# Substitutions in an antibody Fv against nucleoid-associated protein E6G12_08755

Our target was nucleoid-associated protein E6G12_08755, from an Actinomycetes bacterium.

Target sequence: MSSFDMERLMQQAAQMQDQVQRMQDEAAQETAQSSVGGGLVKVTANGAGDVVAIEISPDAIDPDDPEALADLVLAGVNEALRSARVAVEAKAQQMLGDMGLGGLGLPGLGE

Starting Fv, with VH and VL each numbered sequentially: VH: EVQLVESGGGLVQPGGSLRLSCAASEFTLSGKILSWVRQAPGKGLEWVSVIGGDDSTEYADSVKGRFTISRDSSKNTLYLQMNSLRAEDTAVYYCARLDVREMALYWGQGTLVTVSS VL: DIQMTQPPSPLFASVGDRVTITCRASQSVIRFLAWYQQKPGKAPKLLIYKASNLQSGVPSRFSGSGSETEFTLTISSLQPDDFATYYCQQNALVPLTFGQGTKVEIK

This is the structural model for those sequences.
């Protein structure tokens, strides 16, 4: 392989790495919302694994049973995080398809 | 003596529409979490839809886009509008209140919907 | 969706027997699990809420236990009035799914 061929391959690899990084950053912006008990608690999470919002109906609050509220929040957080992971994978697969890379099968990025 | 009474069931042809009603006595439906649950003849219970205290709604995938749950607080009545009915929608339809402290359903008596040519 | 699984029907038993019915969830529902009894031609009736709490007016021979993914309804001494179908249901996440039901029949 000539030095000219090696330089071109290195430039292509760097461009691929930049595209993958941008895809990961964009996918991390994906959010999902869970709803527990018919709307008593709603939780929003993003693809970076952050819980970004918790909405609690006053009807979910029972001062005589604080564990019930904790259980509702726990269910909501776990489901929101799970749904956000699914949304990240779906978004990453779409972005790989848009770049013609849908066959790569990148872990955590879809395919 | 809390009571939910469903009505509006009957025989309807495939592709037809039907609106079920659920009247509450002894309590107000405003702000309550309410659900429709159905049971096909000889089969188990299947959740259909829920309306939250904030009037947010959720539906089973099998009915999404065809059924609409709603509440009329002035009439103290819950509704299920059923469009594009199919033979597999044949069931007894129960109205139920989800008690938020118990996280469990309190049931009406049911109304039969039959979808048949 | 959370799948709720009960033992197949029928479950044959005699008056006086201790009857146990299991319910398994495909993912944790913490303790948001209810048990209902249904007799032919009747609406379901709440027996147990939040996995282990006995509903007012339900005989003390009924009890519930379990959490997360595995739950049990127990009838300590089966009475003639207890021949019915029993359903578990999770009320944590939509769809609010039911088990298939377990019919308790006379042996």
């Amino acid at each position: 392989m000539s030095s000219f061929d090696m330089e071109r391959l290195m430039q292509q690899a760097a461009q691929m790495q930049d595209q993958v990084q941008r895809m990961q950053d964009e996918a991390a912006q994906e959010t999902a919302q869970s709803s527990v008990g018919g709307g008593l608690v709603k939780v929003t999470a993003n693809g970076a694994g952050d819980v970004v919002a918790i909405e609690i109906s006053p009807d979910a609050i029972d001062p005589d049973d604080p564990e019930a509220l904790a259980d509702l929040v726990l269910a909501g957080v776990n489901e929101a995080l799970r749904s956000a992971r699914v949304a990240v994978e779906a978004k990453a697969q779409q972005m790989l398809g848009d770049m013609g890379l849908g066959g790569l099968g990148l872990p955590g990025l879809g395919e | 003596e809390v009571q939910l009474v469903e009505s509006g069931g009957g025989l309807v042809q495939p592709g037809g529409s039907l609106r079920l009603s659920c009247a509450a006595s002894e309590f107000t439906l405003s702000g309550k979490i309410l659900s429709w649950v159905r049971q096909a003849p000889g089969k188990g219970l299947e959740w259909v839809s829920v309306i939250g205290g904030d009037d947010s709604t959720e539906y089973a995938d099998s009915v999404k886009g065809r059924f609409t749950i709603s509440r009329d607080s002035s009439k103290n009545t819950l509704y299920l509008q059923m469009n594009s009915l199919r033979a597999e929608d044949t069931a007894v339809y129960y109205c139920a209140r989800l008690d938020v402290r118990e996280m469990a359903l309190y049931w009406g008596q049911g109304t039969l919907v039959t979808v048949s040519s | 969706d959370i799948q709720m699984t009960q033992p197949p029907s029928p479950l044959f038993a005699s008056v006086g027997d201790r009857v146990t019915i299991t319910c398994r969830a495909s993912q944790s529902v913490i303790r948001f699990l209810a048990w209902y009894q249904q007799k032919p031609g009747k609406a379901p009736k709440l027996l147990i809420y939040k996995a282990s709490n006995l509903q007012s007016g339900v005989p003390s021979r009924f009890s519930g236990s379990g959490s997360e993914t595995e739950f049990t309804l127990t009838i300590s001494s089966l009475q003639p009035d207890d021949f019915a179908t029993y359903y578990c249901q999770q009320n944590a996440l939509v769809p609010l799914t039911f088990g298939q039901g377990t019919k308790v029949e006379i042996k």

Every structure and binding effect here came from prediction, so take them as informed guesses that nobody measured.

## VL His32

After we put histidine in place of VL Phe32, the binder was predicted to bind far more loosely than the starting design, our first template. This CDR-L1 phenylalanine had rested against Asp71 and Leu72 on a target helix. The histidine candidate could not be placed with confidence, perhaps because a smaller, more polar ring covers leucine poorly.

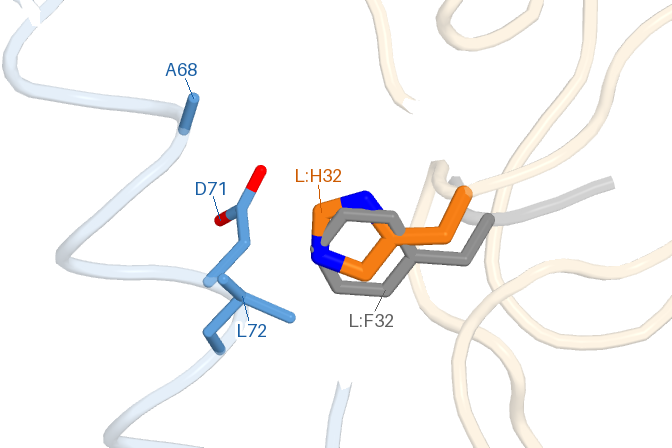
Histidine in place of VL Phe32, with the old side chain gray, the new one orange, and target Ala68, Asp71 and Leu72 blue. Each close-up shows one of several predicted models, with close polar atoms joined by dashes; the discussion ignores those that don't recur across predictions.

## VH Tyr98 and VL Leu32

Tyrosine in place of VH Leu98, with leucine in place of VL Phe32, left the predicted hold on the target much looser. Leu98, in CDR-H3, had only grazed target Gly37. With no reliable complex to inspect, we could suspect either crowding by tyrosine or the loss of the flat phenyl ring.

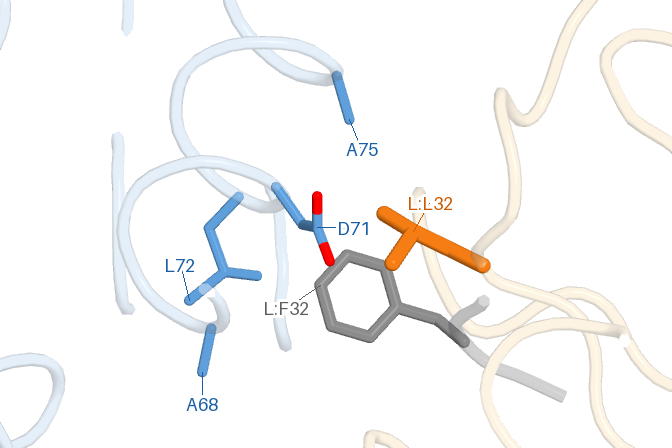
Leucine in place of VL Phe32, near target Asp71, Leu72 and Ala75.

## VL Thr30 and Ile31

So here was the deal with threonine in place of VL Ile30 and isoleucine in place of VL Arg31: the candidate was predicted to bind far worse. Ile30 had covered target Asp71, Leu74 and Ala75, while Arg31 formed a salt bridge with Asp71. No dependable pose emerged. We had removed nonpolar bulk and a positive charge together, and either might have mattered.

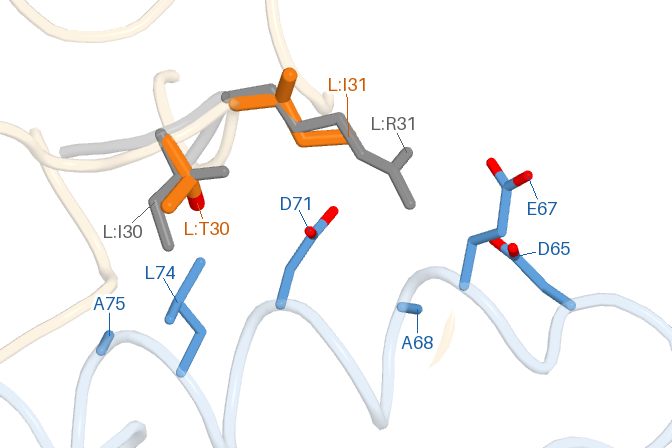
Threonine and isoleucine in place of VL Ile30 and Arg31, near target Asp71, Leu74 and Ala75.

## VH Glu54 and Met98, VL Phe30 and Thr32

Next came glutamate in place of VH Asp54, methionine in place of VH Leu98, phenylalanine in place of VL Ile30 and threonine in place of VL Phe32. Under these substitutions, predicted binding was far worse, and the pose was uncertain. The VH residues had only skimmed target Lys42 and Gly37, so I would suspect the VL pair, which had done real packing on the helix.

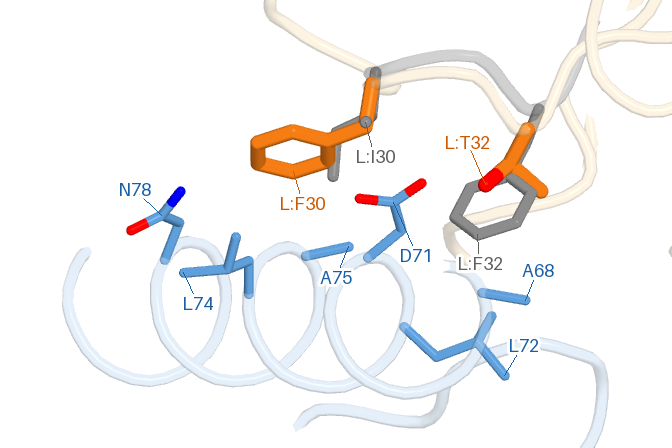
Phenylalanine and threonine in place of VL Ile30 and Phe32, near target Asp71, Leu72 and Ala75.

## VH Leu100 and Lys101, VL Arg27 and Asn30

After we put leucine in place of VH Val100, lysine in place of VH Arg101, arginine in place of VL Gln27 and asparagine in place of VL Ile30, the binder was expected to bind much more loosely. Val100 had packed against target Leu40, Arg101 had paired with target Asp62, and Gln27 had just brushed target Glu79. Polar asparagine seemed a poor match for Ile30's nonpolar patch, but without a trustworthy pose we could single out nothing. The starting design remained the template.

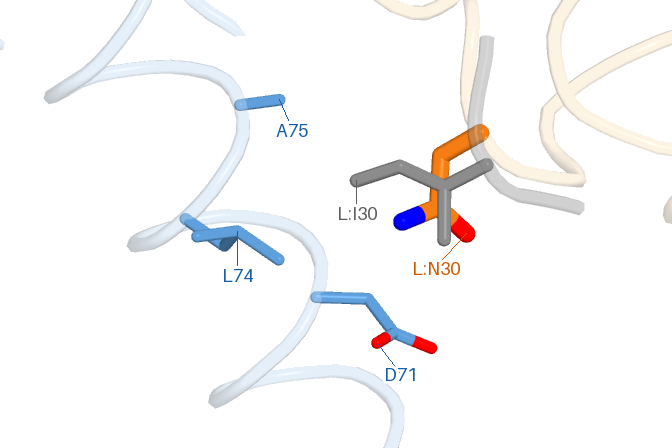
Asparagine in place of VL Ile30, near target Asp71, Leu74 and Ala75.

## VH Pro100

Proline in place of VH Val100 left the predicted hold tighter. Like valine, it lay against target Leu40, but now its CDR-H3 neighbors, VH Leu98 and Met103, also settled onto target Gly37. Proline restricts the backbone, so it may have held the loop in a better-fitting shape. This candidate became the template.

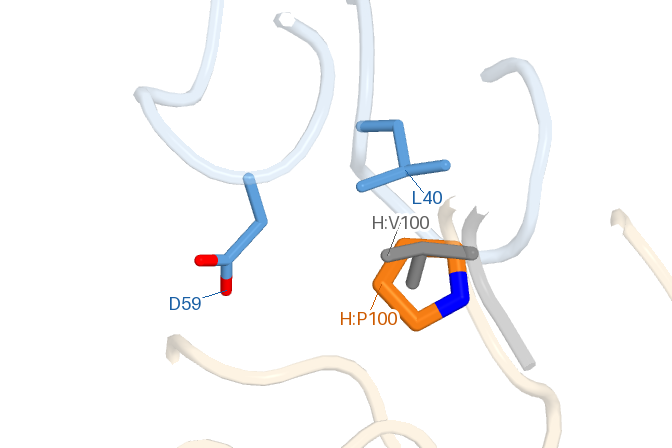
Proline in place of VH Val100, near target Leu40 and Asp59.

## VL Tyr31

With tyrosine in place of VL Arg31, the story was worse predicted binding. In this template, arginine formed salt bridges with both Asp65 and Asp71 of the target. Tyrosine packed and hydrogen-bonded against Asp71 alone. Elsewhere, VH Val50 reached target Gly38 and VH Ser56 bonded to target Lys42, while VH Met103 left target Gly37. Losing the charge or that packing may have outweighed the gains.

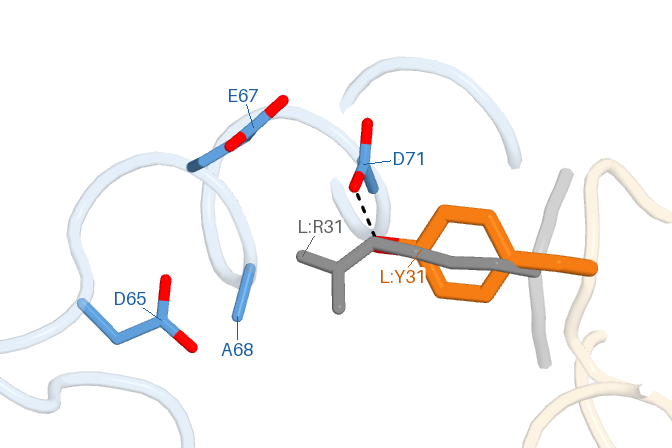
Tyrosine in place of VL Arg31, near target Asp65 and Asp71.

## VH Arg52

Under arginine in place of VH Gly52, computed binding was far worse. This CDR-H2 glycine had lightly touched Gly38 in the target's glycine loop. The candidate gave no credible pose, and my inference is that so close an approach left no room for a long, charged side chain.

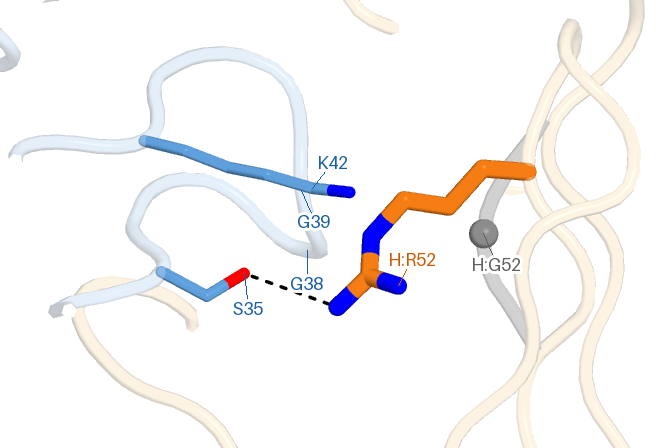
Arginine in place of VH Gly52, near target Gly38, Gly39 and Lys42.

## VH Tyr100 and Lys101

After we put tyrosine in place of VH Pro100 and lysine in place of VH Arg101, the binder was predicted to bind far more loosely. Tyrosine kept target Leu40 and added target Asp59. Lysine, however, lay against target Asp62 without arginine's salt bridge, and VH Leu98 slipped off target Gly37. A less constrained loop, the missing ion pair, or both could explain it.

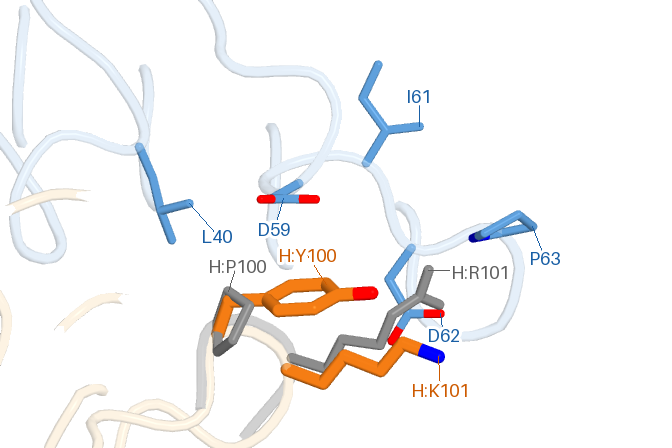
Tyrosine and lysine in place of VH Pro100 and Arg101, near target Leu40, Asp59 and Asp62.

## VL Lys31

Lysine in place of VL Arg31 left the predicted hold about as it was. It kept the salt bridge to target Asp71 and dropped the one to Asp65, while VH Val50 and Ser56 gained the same contacts as with tyrosine. Apparently the second bridge was dispensable here. The template kept its arginine.

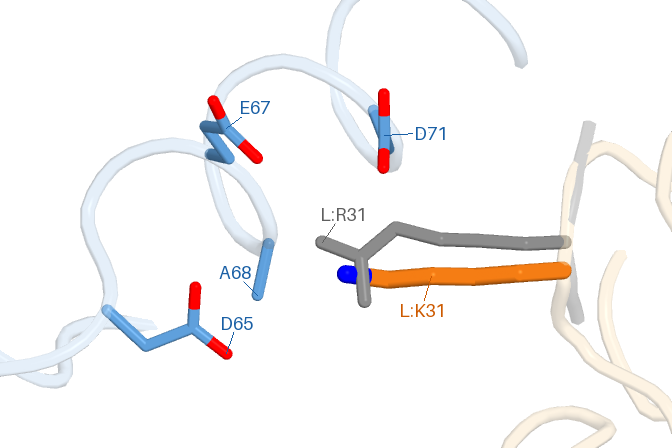
Lysine in place of VL Arg31, near target Asp65 and Asp71.

## VH Leu53 and Asp56, VL Lys31 and Phe93

Now take leucine in place of VH Gly53, aspartate in place of VH Ser56, lysine in place of VL Arg31 and phenylalanine in place of VL Leu93. This candidate was predicted to bind far worse, with no convincing pose. Gly53 and Ser56 had sat at the edge of target Gly38 and Lys42, and Leu93, in CDR-L3, had packed against target Glu79. Since lysine alone was tolerated, added bulk at VH 53 or VL 93 seemed a likelier cause.

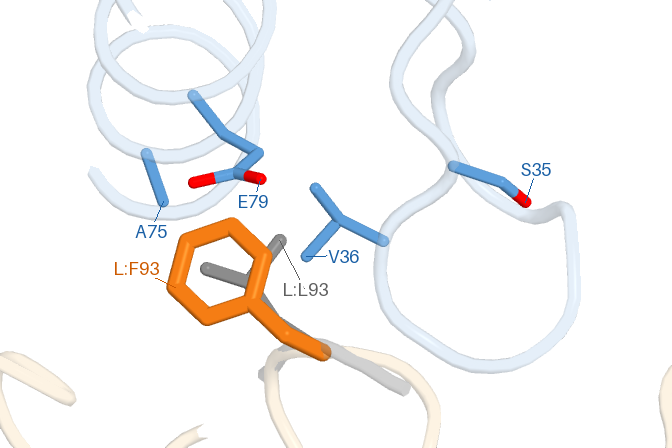
Phenylalanine in place of VL Leu93, near target Val36, Ala75 and Glu79.

## VH Val53

Under valine in place of VH Gly53, predicted binding was worse. Where glycine had grazed target Gly38, valine also brushed target Gly39, Leu40, Ser57 and Asp59, yet packed firmly against none. Its branched side chain may have kept the two backbones apart. We stayed with the Pro100 template.

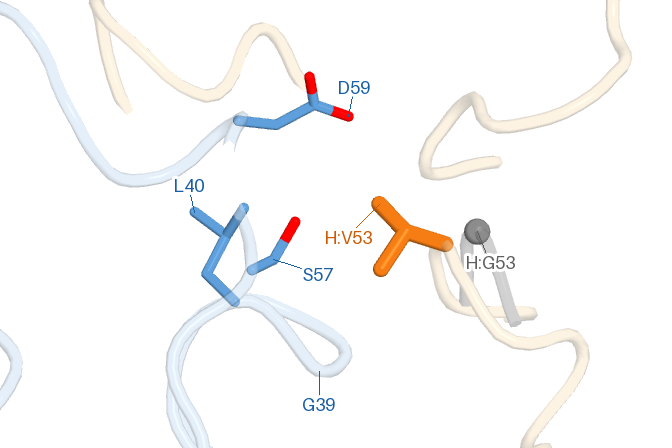
Valine in place of VH Gly53, near target Gly39, Leu40, Ser57 and Asp59.

## VH Asp58 and VL Leu92

After we put aspartate in place of VH Glu58 and leucine in place of VL Ala92, the binder was predicted to bind more tightly. Neither acid had a steady target contact. Leucine preserved alanine's backbone hydrogen bond to target Gly37 and added nonpolar packing on target Val36 and Ala75, making it the more plausible contributor, though it was never tested alone.

VH Ile33 also gained target Gly38, while VH Leu98, VH Met103 and VL Ile30 lost target Gly37, Leu72 and Leu74, respectively. Both substitutions entered the template.

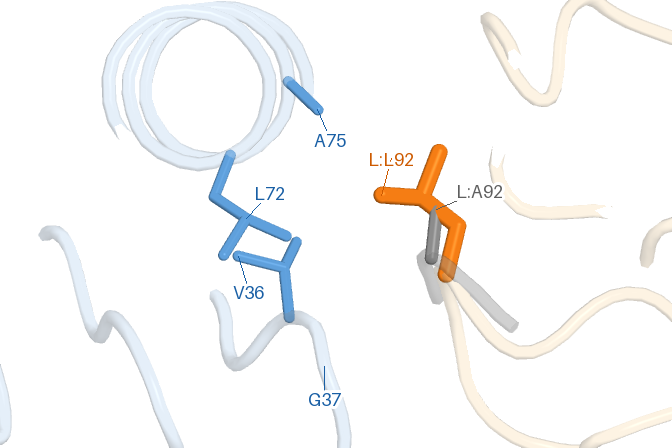
Leucine in place of VL Ala92, near target Val36, Gly37 and Ala75.

## VH Asp31, Ser33, Tyr54 and Tyr103

Four VH substitutions came together: aspartate in place of Gly31, serine in place of Ile33, tyrosine in place of Asp54 and tyrosine in place of Met103. They left the predicted hold tighter, and all were carried forward.

In CDR-H1, Asp31 remained peripheral, while Ser33 kept isoleucine's packing on target Gly38 and Leu40 and added a hydrogen bond to the Gly38 backbone. Tyr54 traded aspartate's salt bridge with target Lys42 for a hydrogen bond to the backbone of target Ile56. Tyr103 covered target Leu72 as well as Gly37.

Nearby, VH Gly53 bonded backbone to backbone with target Gly39, VH Ser56 packed on target Lys42, and VH Asp58 hydrogen-bonded to target Ser35. VH Pro100 lost target Leu40, and VL Leu92 lost target Val36. The smaller serine may have let the target's loop come closer, but we could credit only the set.

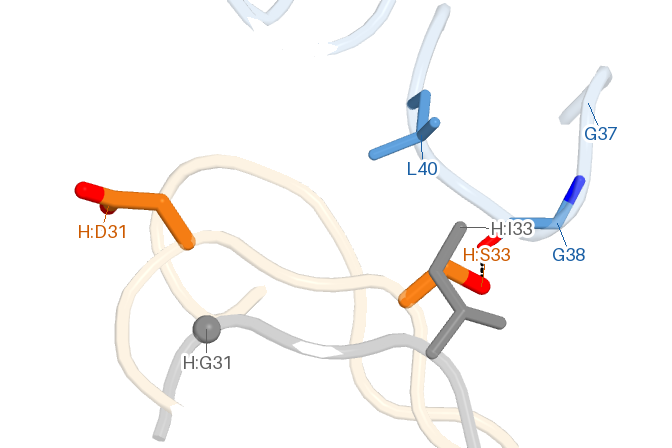
Serine and aspartate in place of VH Ile33 and Gly31, near target Gly37, Gly38 and Leu40.

## VL Tyr31 on the new template

So here was the deal with tyrosine in place of VL Arg31 this time: predicted binding was about the same. Again, two salt bridges gave way to packing and a hydrogen bond on target Asp71. Now, though, the VH Asp31 backbone bonded to target Ser57, and VH Lys32 paired with target Asp59, perhaps compensating. The cost of this substitution seemed to depend on the rest of the interface. We kept arginine.

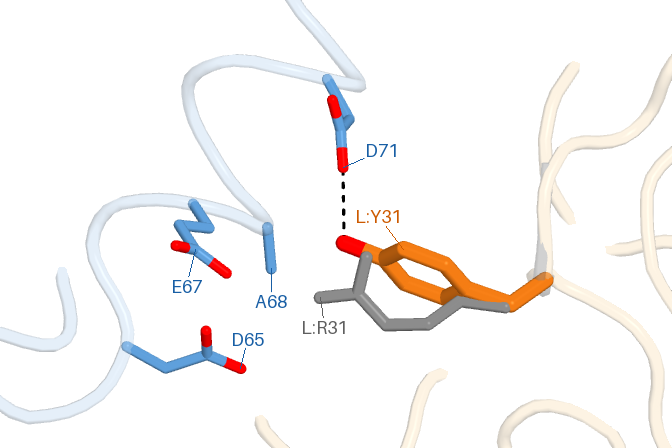
Tyrosine in place of VL Arg31, beside target Asp65, Ala68 and Asp71.

## VH Phe54 and VL Asn32

Under phenylalanine in place of VH Tyr54 and asparagine in place of VL Phe32, modelled binding was worse. Lacking the hydroxyl, Phe54 rested on target Ile56 without bonding to its backbone. Asn32 gave up the ring's packing and only grazed target Leu72, and VL Arg31 lost its bridge to target Asp65. Either substitution could have been responsible, and neither was kept.

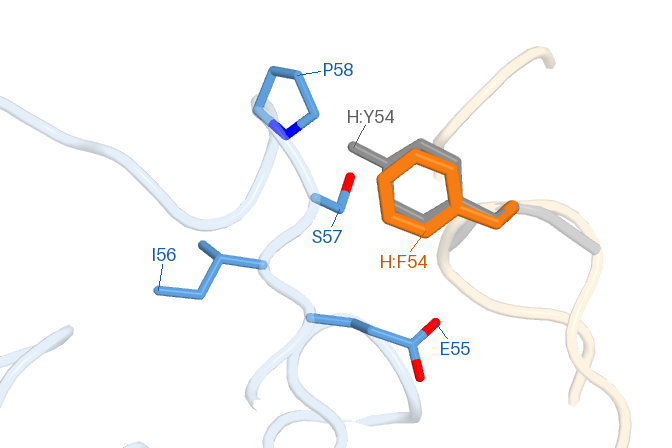
Phenylalanine in place of VH Tyr54, near target Ile56, Ser57 and Pro58.

## What this target wanted

The best design carried VH Asp31, Ser33, Tyr54, Asp58, Pro100 and Tyr103, plus VL Leu92. It was predicted to bind far better than the start, with a confidently modelled interface.

Final sequence: VH: EVQLVESGGGLVQPGGSLRLSCAASEFTLSDKSLSWVRQAPGKGLEWVSVIGGYDSTDYADSVKGRFTISRDSSKNTLYLQMNSLRAEDTAVYYCARLDPREYALYWGQGTLVTVSS VL: DIQMTQPPSPLFASVGDRVTITCRASQSVIRFLAWYQQKPGKAPKLLIYKASNLQSGVPSRFSGSGSETEFTLTISSLQPDDFATYYCQQNLLVPLTFGQGTKVEIK

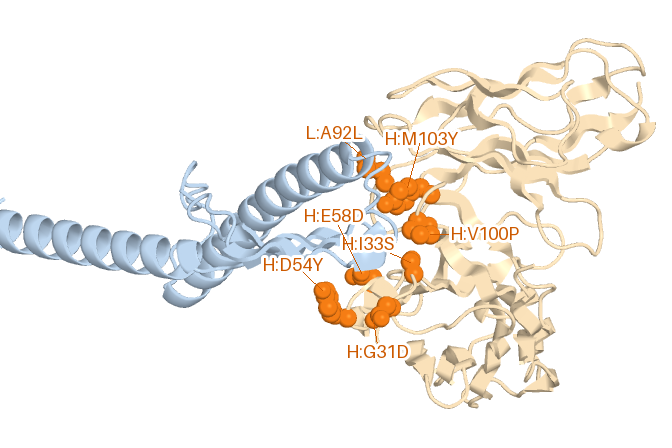
The final complex, with the target pale blue, the binder pale orange and side chains that differ from the start as orange spheres.

Around the target's glycine loop and its flanking strands, the predictions favored small residues and hydrogen bonds: glycine at VH 52 and 53, serine at VH 33, and tyrosine at VH 54. The backbones of VL Leu92 and Val94 bonded to target Gly37 and Ser35.

Along the helix from target Asp71 to Glu79, they favored nonpolar and aromatic cover from VL Ile30, Phe32, Leu92 and Leu93 and VH Tyr103. They also favored proline at VH 100 and complementary charges: VH Arg101 at target Asp62, VL Lys50 at Asp65, VL Arg31 at Asp65 and Asp71, and VH Asp58 at Lys42. Of these, VL 31 showed some tolerance, accepting lysine in one template and tyrosine in another.

The predictions argued against adding bulk at VH 52 or 53 and against replacing VL Phe32. Candidates that changed VL Ile30 or VH Arg101 also fared badly, although those substitutions never came alone.